The target is a Tat pathway signal protein from Brevundimonas, possibly a single domain of it: MTGGSGGGGGGARQTYIQIGTSTANFSRAGGRRGVLTVETGLDVADTDLHARALQSAPRLRAAYNTVITRVAAGLRGDSPPDVERLARELQAATDQALGRAGARFLLGTVMAF

The starting binder is an antibody Fv: VH: QVQLVQSGAEVKKPGSSVKVSCKASGGNFRKAVISWVRQAPGQGLEWMGGIFLLVDMTNYAQKFQGRVTITADESTSTAYMELSSLRSEDTAVYYCARIQLRRGTAYYGFGVWGQGTLVTVSS VL: AIRMTQSPSSVSASVGDRVTITCRASQGLRYGVAWYQQKPGRAPKLLISTGNILESGVPSRFSGGGSGRGFTLTISSLQLEDFATYYCQQGYIPGITFGQGTKVEIK

Modelled complex:
């Protein structure tokens, strides 16, 4: 029954859930370490699914780490991260972890350093 | 209101080193990506490198690899750039700048800049 | 490293003119370029982030365009405060590079 802080004013029910920042290492040309960071969250309108998502946050973070690690492994040299792929795969991981659709994955900031 | 304030101008001899500081106020310093960009008189902008404390990493432009060291002190929210083996062509204004990220994209820009530090290298 | 070529190197223009500055990359840029304005003795100011996104507080007469390898900054009706040098910037760390600059001068 935890609510996250969200956007503008009004007394409307909070639908946003902050899941967290995930990081993954990758190898640049010459073996130099790179790191991909991705902020992750959800927007869940359905009350029952929202409660399920809050309860599933550790499982969601683990699923997101798996996706982000896989995407990071595909980065080569100075290629920028593919945010369309990230958003698509993280949405799929959300649906799979929750056992249904209805939770909208919201991609936050993305940085490859 | 993120602000970056740099140390004052320096005059250096060839072969020496210079260390420029960049104190950040506002925002979350640990999550910031702070870069260093220089500009020789009458010339364009040149990225030198950056630091990202969240992942404990630095990255340098190839041109400066081996001569530049970028560090940060989280307790004082200050980043540093040290350039060694100075030559006359290193005379420039040195800027620190913070990357500004946009949610939902990989879009960005250097949204906050320090005031610049003039380093003059003369024999 | 991706080379950035900015043109023209300078332009003389009058208040009210439409000015277009071009930035070309040696290879395609997934997220485009950022644009900066710099006045003498001052730090650069971000006008347009990558993705052609106008920064908050920047007048709507500034716009970014283009994709792939060719990018433009357009000032639709030049004002006195717009006489400055403009730079494009591309890259993801550690490959960040700037164009050579375009000076916009009073005719």
């Amino acid at each position: 029954m935890t609510g996250g802080s969200g956007g503008g004013g009004g007394g409307a029910r909070q639908t946003y859930i902050q899941i967290g920042t995930s990081t993954a290492n990758f190898s640049r040309a010459g073996g130099r370490r790179g790191v991909l960071t991705v902020e992750t969250g959800l927007d869940v309108a359905d009350t029952d699914l929202h409660a399920r998502a809050l309860q599933s946050a550790p499982r969601l973070r683990a699923a997101y780490n798996t996706v982000i690690t896989r995407v990071a492994a595909g980065l080569r040299g100075d290629s920028p991260p593919d945010v369309e792929r990230l958003a698509r795969e993280l949405q799929a991981a959300t649906d799979q972890a929750l056992g249904r659709a209805g939770a909208r994955f919201l991609l936050g900031t993305v940085m490859a350093f | 209101q993120v602000q970056l304030v740099q140390s004052g101008a320096e005059v250096k001899k060839p072969g020496s080193s210079v260390k420029v500081s960049c104190k950040a106020s506002g925002g979350n310093f640990r999550k910031a990506v702070i870069s260093w960009v220089r500009q020789a008189p009458g010339q364009g902008l040149e990225w030198m490198g950056g630091i990202f404390l969240l992942v404990d990493m630095t990255n340098y432009a190839q041109k400066f690899q081996g001569r530049v060291t970028i560090t940060a002190d989280e307790s004082t929210s200050t980043a540093y750039m040290e350039l060694s083996s100075l030559r006359s062509e290193d005379t420039a204004v040195y800027y620190c700048a913070r990357i500004q990220l946009r949610r939902g994209t990989a879009y960005y820009g250097f949204g906050v800049w320090g005031q610049g530090t003039l380093v003059t290298v003369s024999s | 490293a991706i080379r950035m070529t900015q043109s023209p190197s300078s332009v003389s223009a009058s208040v009210g003119d439409r000015v277009t500055i071009t930035c070309r990359a040696s290879q395609g840029l997934r997220y485009g370029v950022a644009w900066y304005q710099q006045k003498p003795g001052r730090a650069p100011k971000l006008l347009i982030s990558t993705g052609n996104i106008l920064e908050s507080g920047v007048p709507s007469r500034f716009s970014g365009g283009g994709s792939g390898r060719g990018f433009t900054l357009t000032i639709s009706s030049l004002q006195l405060e717009d006489f400055a040098t403009y730079y494009c910037q591309q890259g993801y760390i550690p490959g960040i590079t700037f164009g050579q600059g375009t000076k916009v001068e009073i005719k």

Residues are numbered sequentially along each chain, not by an antibody scheme. Binder residues carry VH or VL, and all others belong to the target. The site centres on the strand residues running from L107 to F113, with R33, V35 and T37 nearby. VH mostly covers these strands, while VL reaches R28 and the stretch from P80 to V83.

All structures and outcomes here are computed predictions, judged at the interface, and none is a measurement. Each round mutates the incumbent, the best design so far, and is compared with it.

What does VH L101→K do? The leucine, in CDR-H3, rests against T109 and M111. The modelled interface improves, and this design becomes the incumbent. Lysine gives up M111 but keeps T109 and forms a salt bridge with E39. It probably suits the spot because its hydrocarbon stem can lie along the strand while its charged tip reaches the acid. CDR-H2 also gains contacts with T21, T23 and R33, although CDR-H3 loses some with G108.

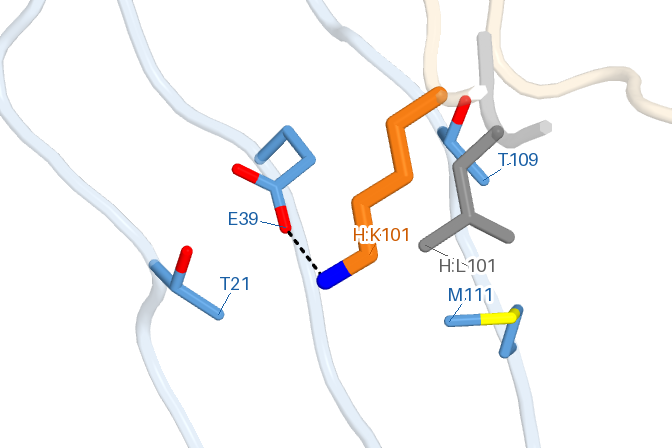
VH L101→K near target T21, E39, T109 and M111, with the old side chain gray, the new one orange and the target's residues blue. Dashes in these pictures mark polar contacts in a single prediction; a bond that most other predictions lack is treated as absent in the text.

How does VH Y108→L fare? In the incumbent, this CDR-H3 tyrosine lies over T109 and M111. The variant ranks worse and is dropped. Leucine finds no lasting partner, and the loop's backbone hydrogen bonds to the target rearrange. A shorter, branched side chain seems unable to cover what the flat ring does.

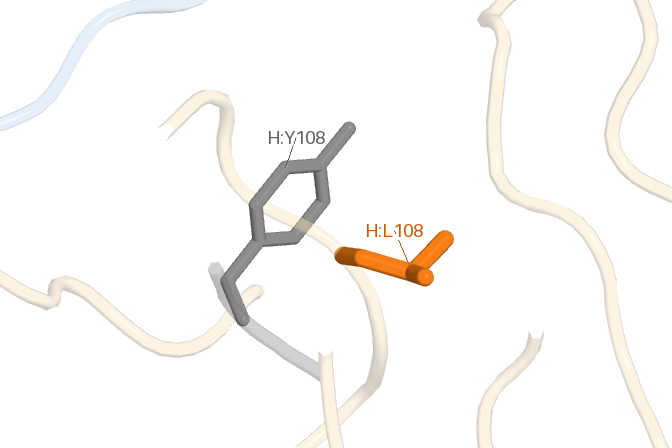
VH Y108→L, with no target residue close enough to be drawn.

What about VH F52→Y + VL Y92→F? The CDR-H2 phenylalanine touches T37, M111 and F113, and the CDR-L3 tyrosine sits against S79 and P80. The ranking is essentially unchanged, so the incumbent stays. VH Y52 keeps the same neighbours and adds a hydrogen bond to T37, while VL F92 trades the loop for F113. Either both swaps matter little or their effects cancel.

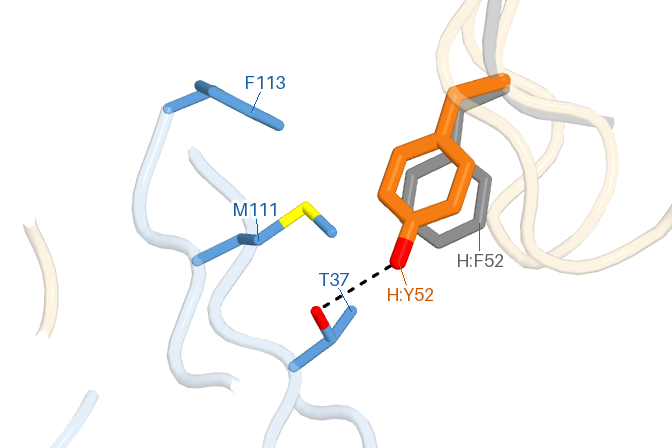
VH F52→Y beside target T37, M111 and F113.

What happens with VH G50→L + VH Y108→R? The glycine only grazes F113, and the tyrosine covers T109 and M111. The modelled interface deteriorates sharply. VH L50 reaches F113, but VH R108 holds nothing consistently, and the binder repositions, losing contacts with R33, T109 and M111. Crowding at the former glycine and loss of the ring could both contribute.

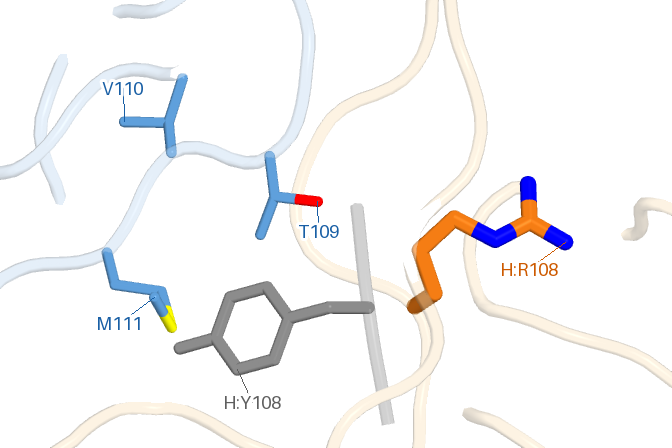
VH Y108→R with target T109, V110 and M111.

And VH G50→K + VH Y108→M? These replace the same glycine near F113 and the same tyrosine over T109 and M111. This pair ranks far worse, and the prediction cannot place the binder reliably, so there are no new contacts to read. Every replacement tried for VH Y108 has come with a loss, but the glycine's own role is not isolated.

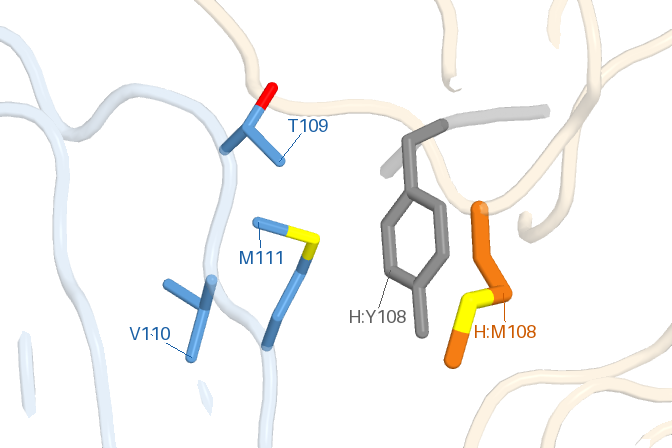
VH Y108→M, laid onto the incumbent's pose, with target T109, V110 and M111.

Where does VH V33→L + VH T105→L lead? The CDR-H1 valine touches M111 and F113, while the CDR-H3 threonine pairs its backbone with L107 and T109. The result ranks far worse. VH L33 keeps its partners, but VH L105 exchanges the backbone bonds for contact with P81 and V110. The binder moves, and VH K101 loses E39. Extra bulk at either position may be pushing the loops out of place.

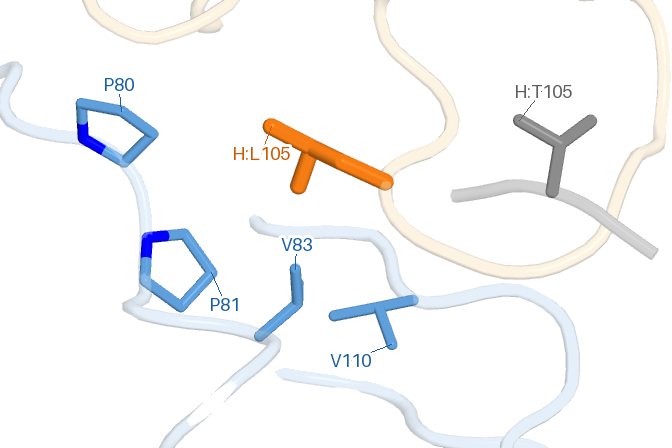
VH T105→L among target P80, P81, V83 and V110.

What comes of VH L54→I + VL Y92→R? The leucine meets T21, and the tyrosine meets S79 and P80. The modelled interface deteriorates badly, leaving no trustworthy binding geometry. Trading a ring for a positive charge is the bigger chemical change, but the two mutations cannot be separated.

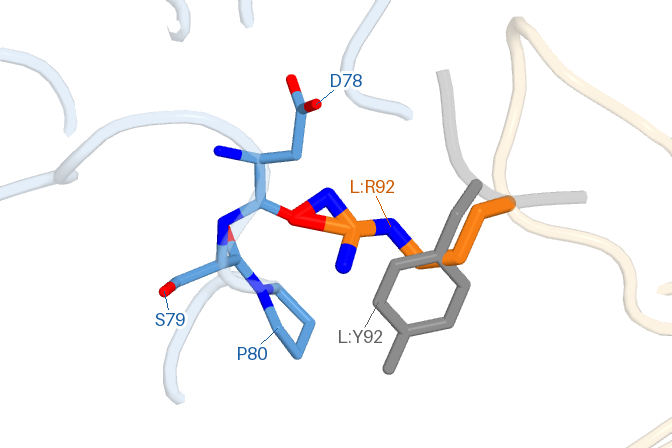
VL Y92→R near target D78, S79 and P80.

What is the effect of VH M57→Q? This CDR-H2 methionine nestles among R33, V35 and F113. The variant ranks far worse. The binder settles elsewhere, with the glutamine only brushing P81 and V83, and VH F52 loses F113. Glutamine is about as long as methionine, so its polar amide is the likely problem on this largely greasy patch.

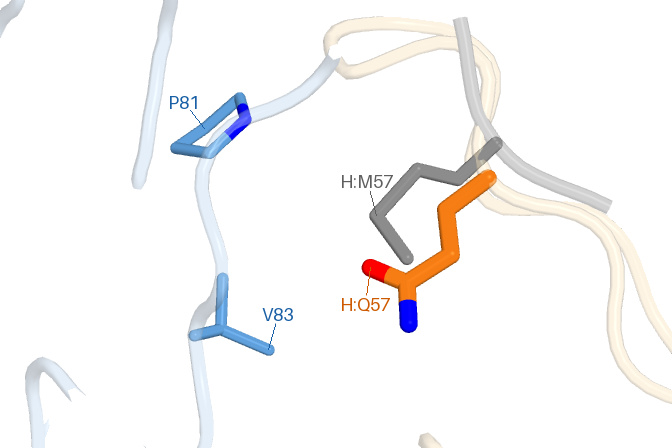
VH M57→Q with target P81 and V83.

How does VH I99→V play out? The isoleucine, at the base of CDR-H3, presses against M111. The modelled interface deteriorates. Valine, one carbon shorter, hardly reaches the methionine, and contacts with T21, T23 and E39 go too, despite new backbone bonds from CDR-H3. That carbon may help seat the surrounding loops.

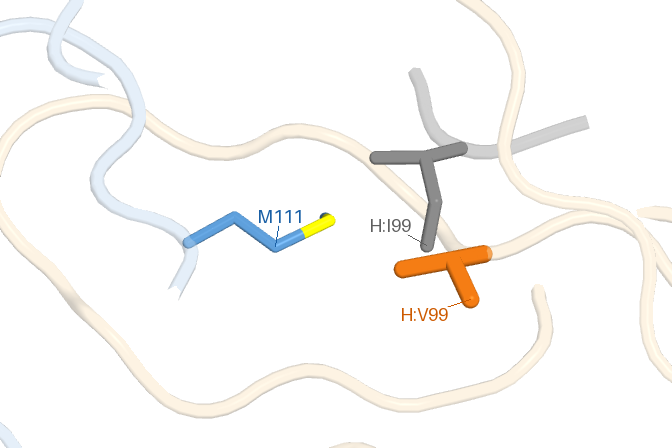
VH I99→V next to target M111.

What follows from VH A106→P? The alanine tucks against V83, L107 and V110, and its backbone hydrogen-bonds with V110. The design ranks far worse. In a rearranged complex, proline lies near Y16, E39, L106 and G108 and bonds to the backbone of T109, while VH K101 loses both its partners. A new salt bridge from VL R30 to E84 does not compensate. Proline's rigid ring and missing backbone NH plausibly disrupt the original pairing with the strand.

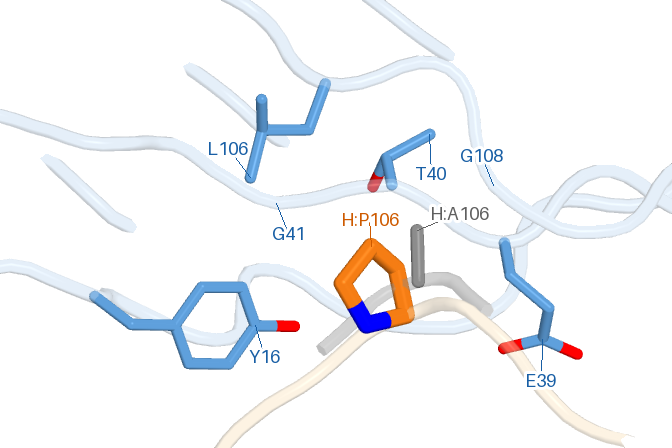
VH A106→P with target Y16, E39, T40, G41, L106 and G108.

How about VH K31→F + VL P94→K? Both old residues are peripheral, the lysine just skimming T21 and the proline D78. The modelled interface deteriorates steeply. VH F31 settles against T21, but VL K94 ends up close to the positive R28. The binder shifts, separating VH V33 from F113 and VH M57 from R33. Charge repulsion is a reasonable suspect, though neither mutation is tried alone.

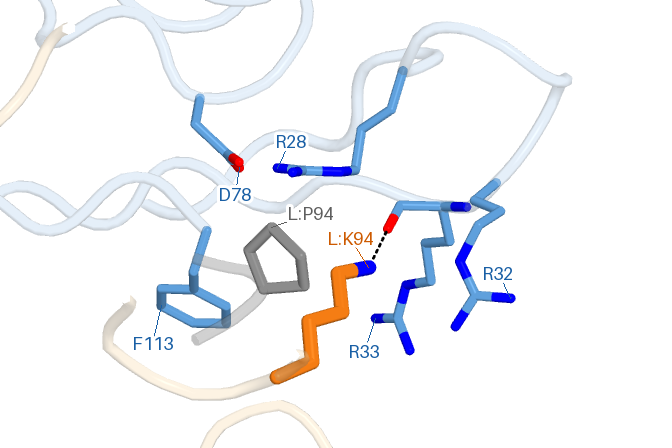
VL P94→K with target R28, R32, R33, D78 and F113.

What does VH N59→V bring? The asparagine, in CDR-H2, leans on F113. The variant ranks far worse, with no dependable docked arrangement. Valine might look a natural partner for an aromatic ring, and the contacts do not explain the result.

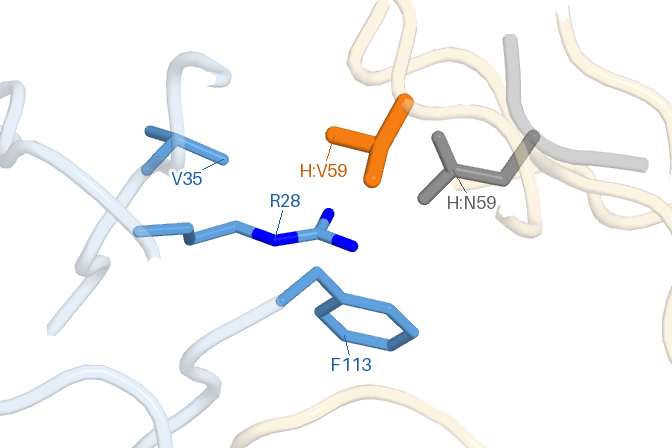
VH N59→V near target R28, V35 and F113.

What happens with VH T105→S + VL I93→F? The threonine makes backbone bonds with L107 and T109, and the CDR-L3 isoleucine touches R28 and A112. The pair ranks better and takes over as incumbent, carrying VH K101 with it. Serine preserves the backbone bonds, while VL F93 lies against F113 and hydrogen-bonds to R28 through its backbone. Contact between the two rings is an appealing explanation, but the serine may share the credit.

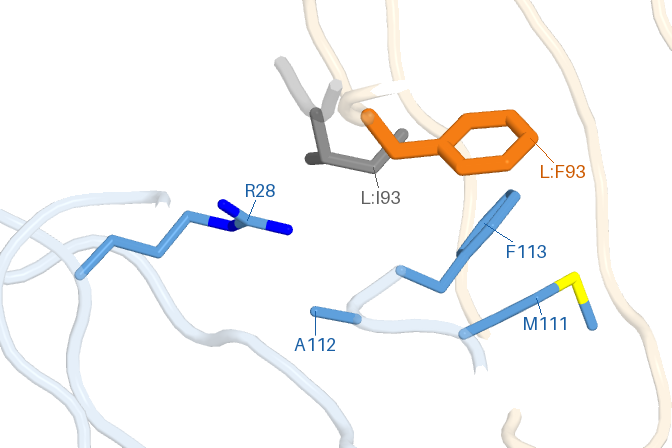
VL I93→F with target R28, M111, A112 and F113.

How does this incumbent respond to VH M57→Q + VL Y92→D? The methionine still touches R33, V35 and F113, and the tyrosine S79 and P80. The modelled interface deteriorates severely. Neither new residue keeps a stable contact, and as the binder moves, VL F93 loses R28 and F113. The glutamine did comparable harm alone earlier, so little can be concluded about the aspartate.

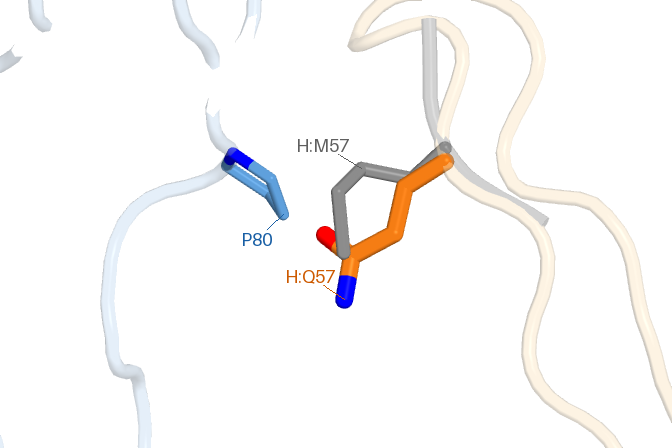
VH M57→Q with target P80.

And VH M57→Q by itself in this background? It again removes the methionine from R33, V35 and F113. The design ranks far worse, and this time no reliable complex emerges. Seeing the loss in both backgrounds strengthens the case that this position needs a nonpolar side chain.

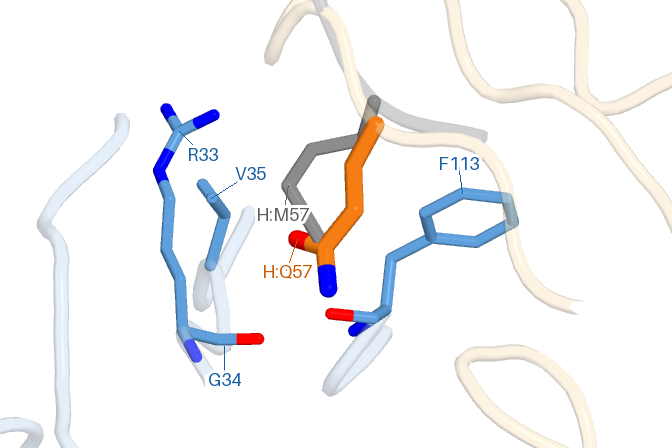
VH M57→Q, laid onto the incumbent's pose, with target R33, G34, V35 and F113.

The best design overall carries VH L101→K + VH T105→S + VL I93→F. It ranks far better than the start, and its interface is predicted with confidence: VH: QVQLVQSGAEVKKPGSSVKVSCKASGGNFRKAVISWVRQAPGQGLEWMGGIFLLVDMTNYAQKFQGRVTITADESTSTAYMELSSLRSEDTAVYYCARIQKRRGSAYYGFGVWGQGTLVTVSS VL: AIRMTQSPSSVSASVGDRVTITCRASQGLRYGVAWYQQKPGRAPKLLISTGNILESGVPSRFSGGGSGRGFTLTISSLQLEDFATYYCQQGYFPGITFGQGTKVEIK

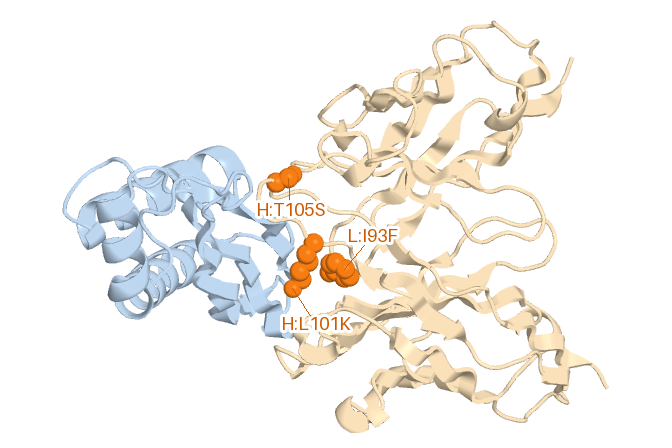
The whole final complex, with the target pale blue, the binder pale orange and the side chains that differ from the start as orange spheres.

So what does this target want? The predictions favor nonpolar and aromatic cover over M111 and F113, supplied by VH V33, VH F52, VH M57, VH I99, VH Y108 and VL F93. Single mutations support keeping methionine at VH 57, isoleucine at VH 99, tyrosine at VH 108 and, less explicably, asparagine at VH 59. They also favor lysine at VH 101, within reach of E39.

CDR-H3 pairs its backbone with the strand from L107 to V110, and the better designs have small residues at VH 105 and VH 106. VL R30, VL Y31 and VL Y92 hold the stretch from S79 to V83, with the arginine bridging to D82.

The predictions argue against a polar amide at VH 57, a shorter side chain at VH 99 and proline at VH 106. On weaker evidence from paired mutations, they also discourage added bulk at VH 33, VH 50 or VH 105, and a positive charge beside R28.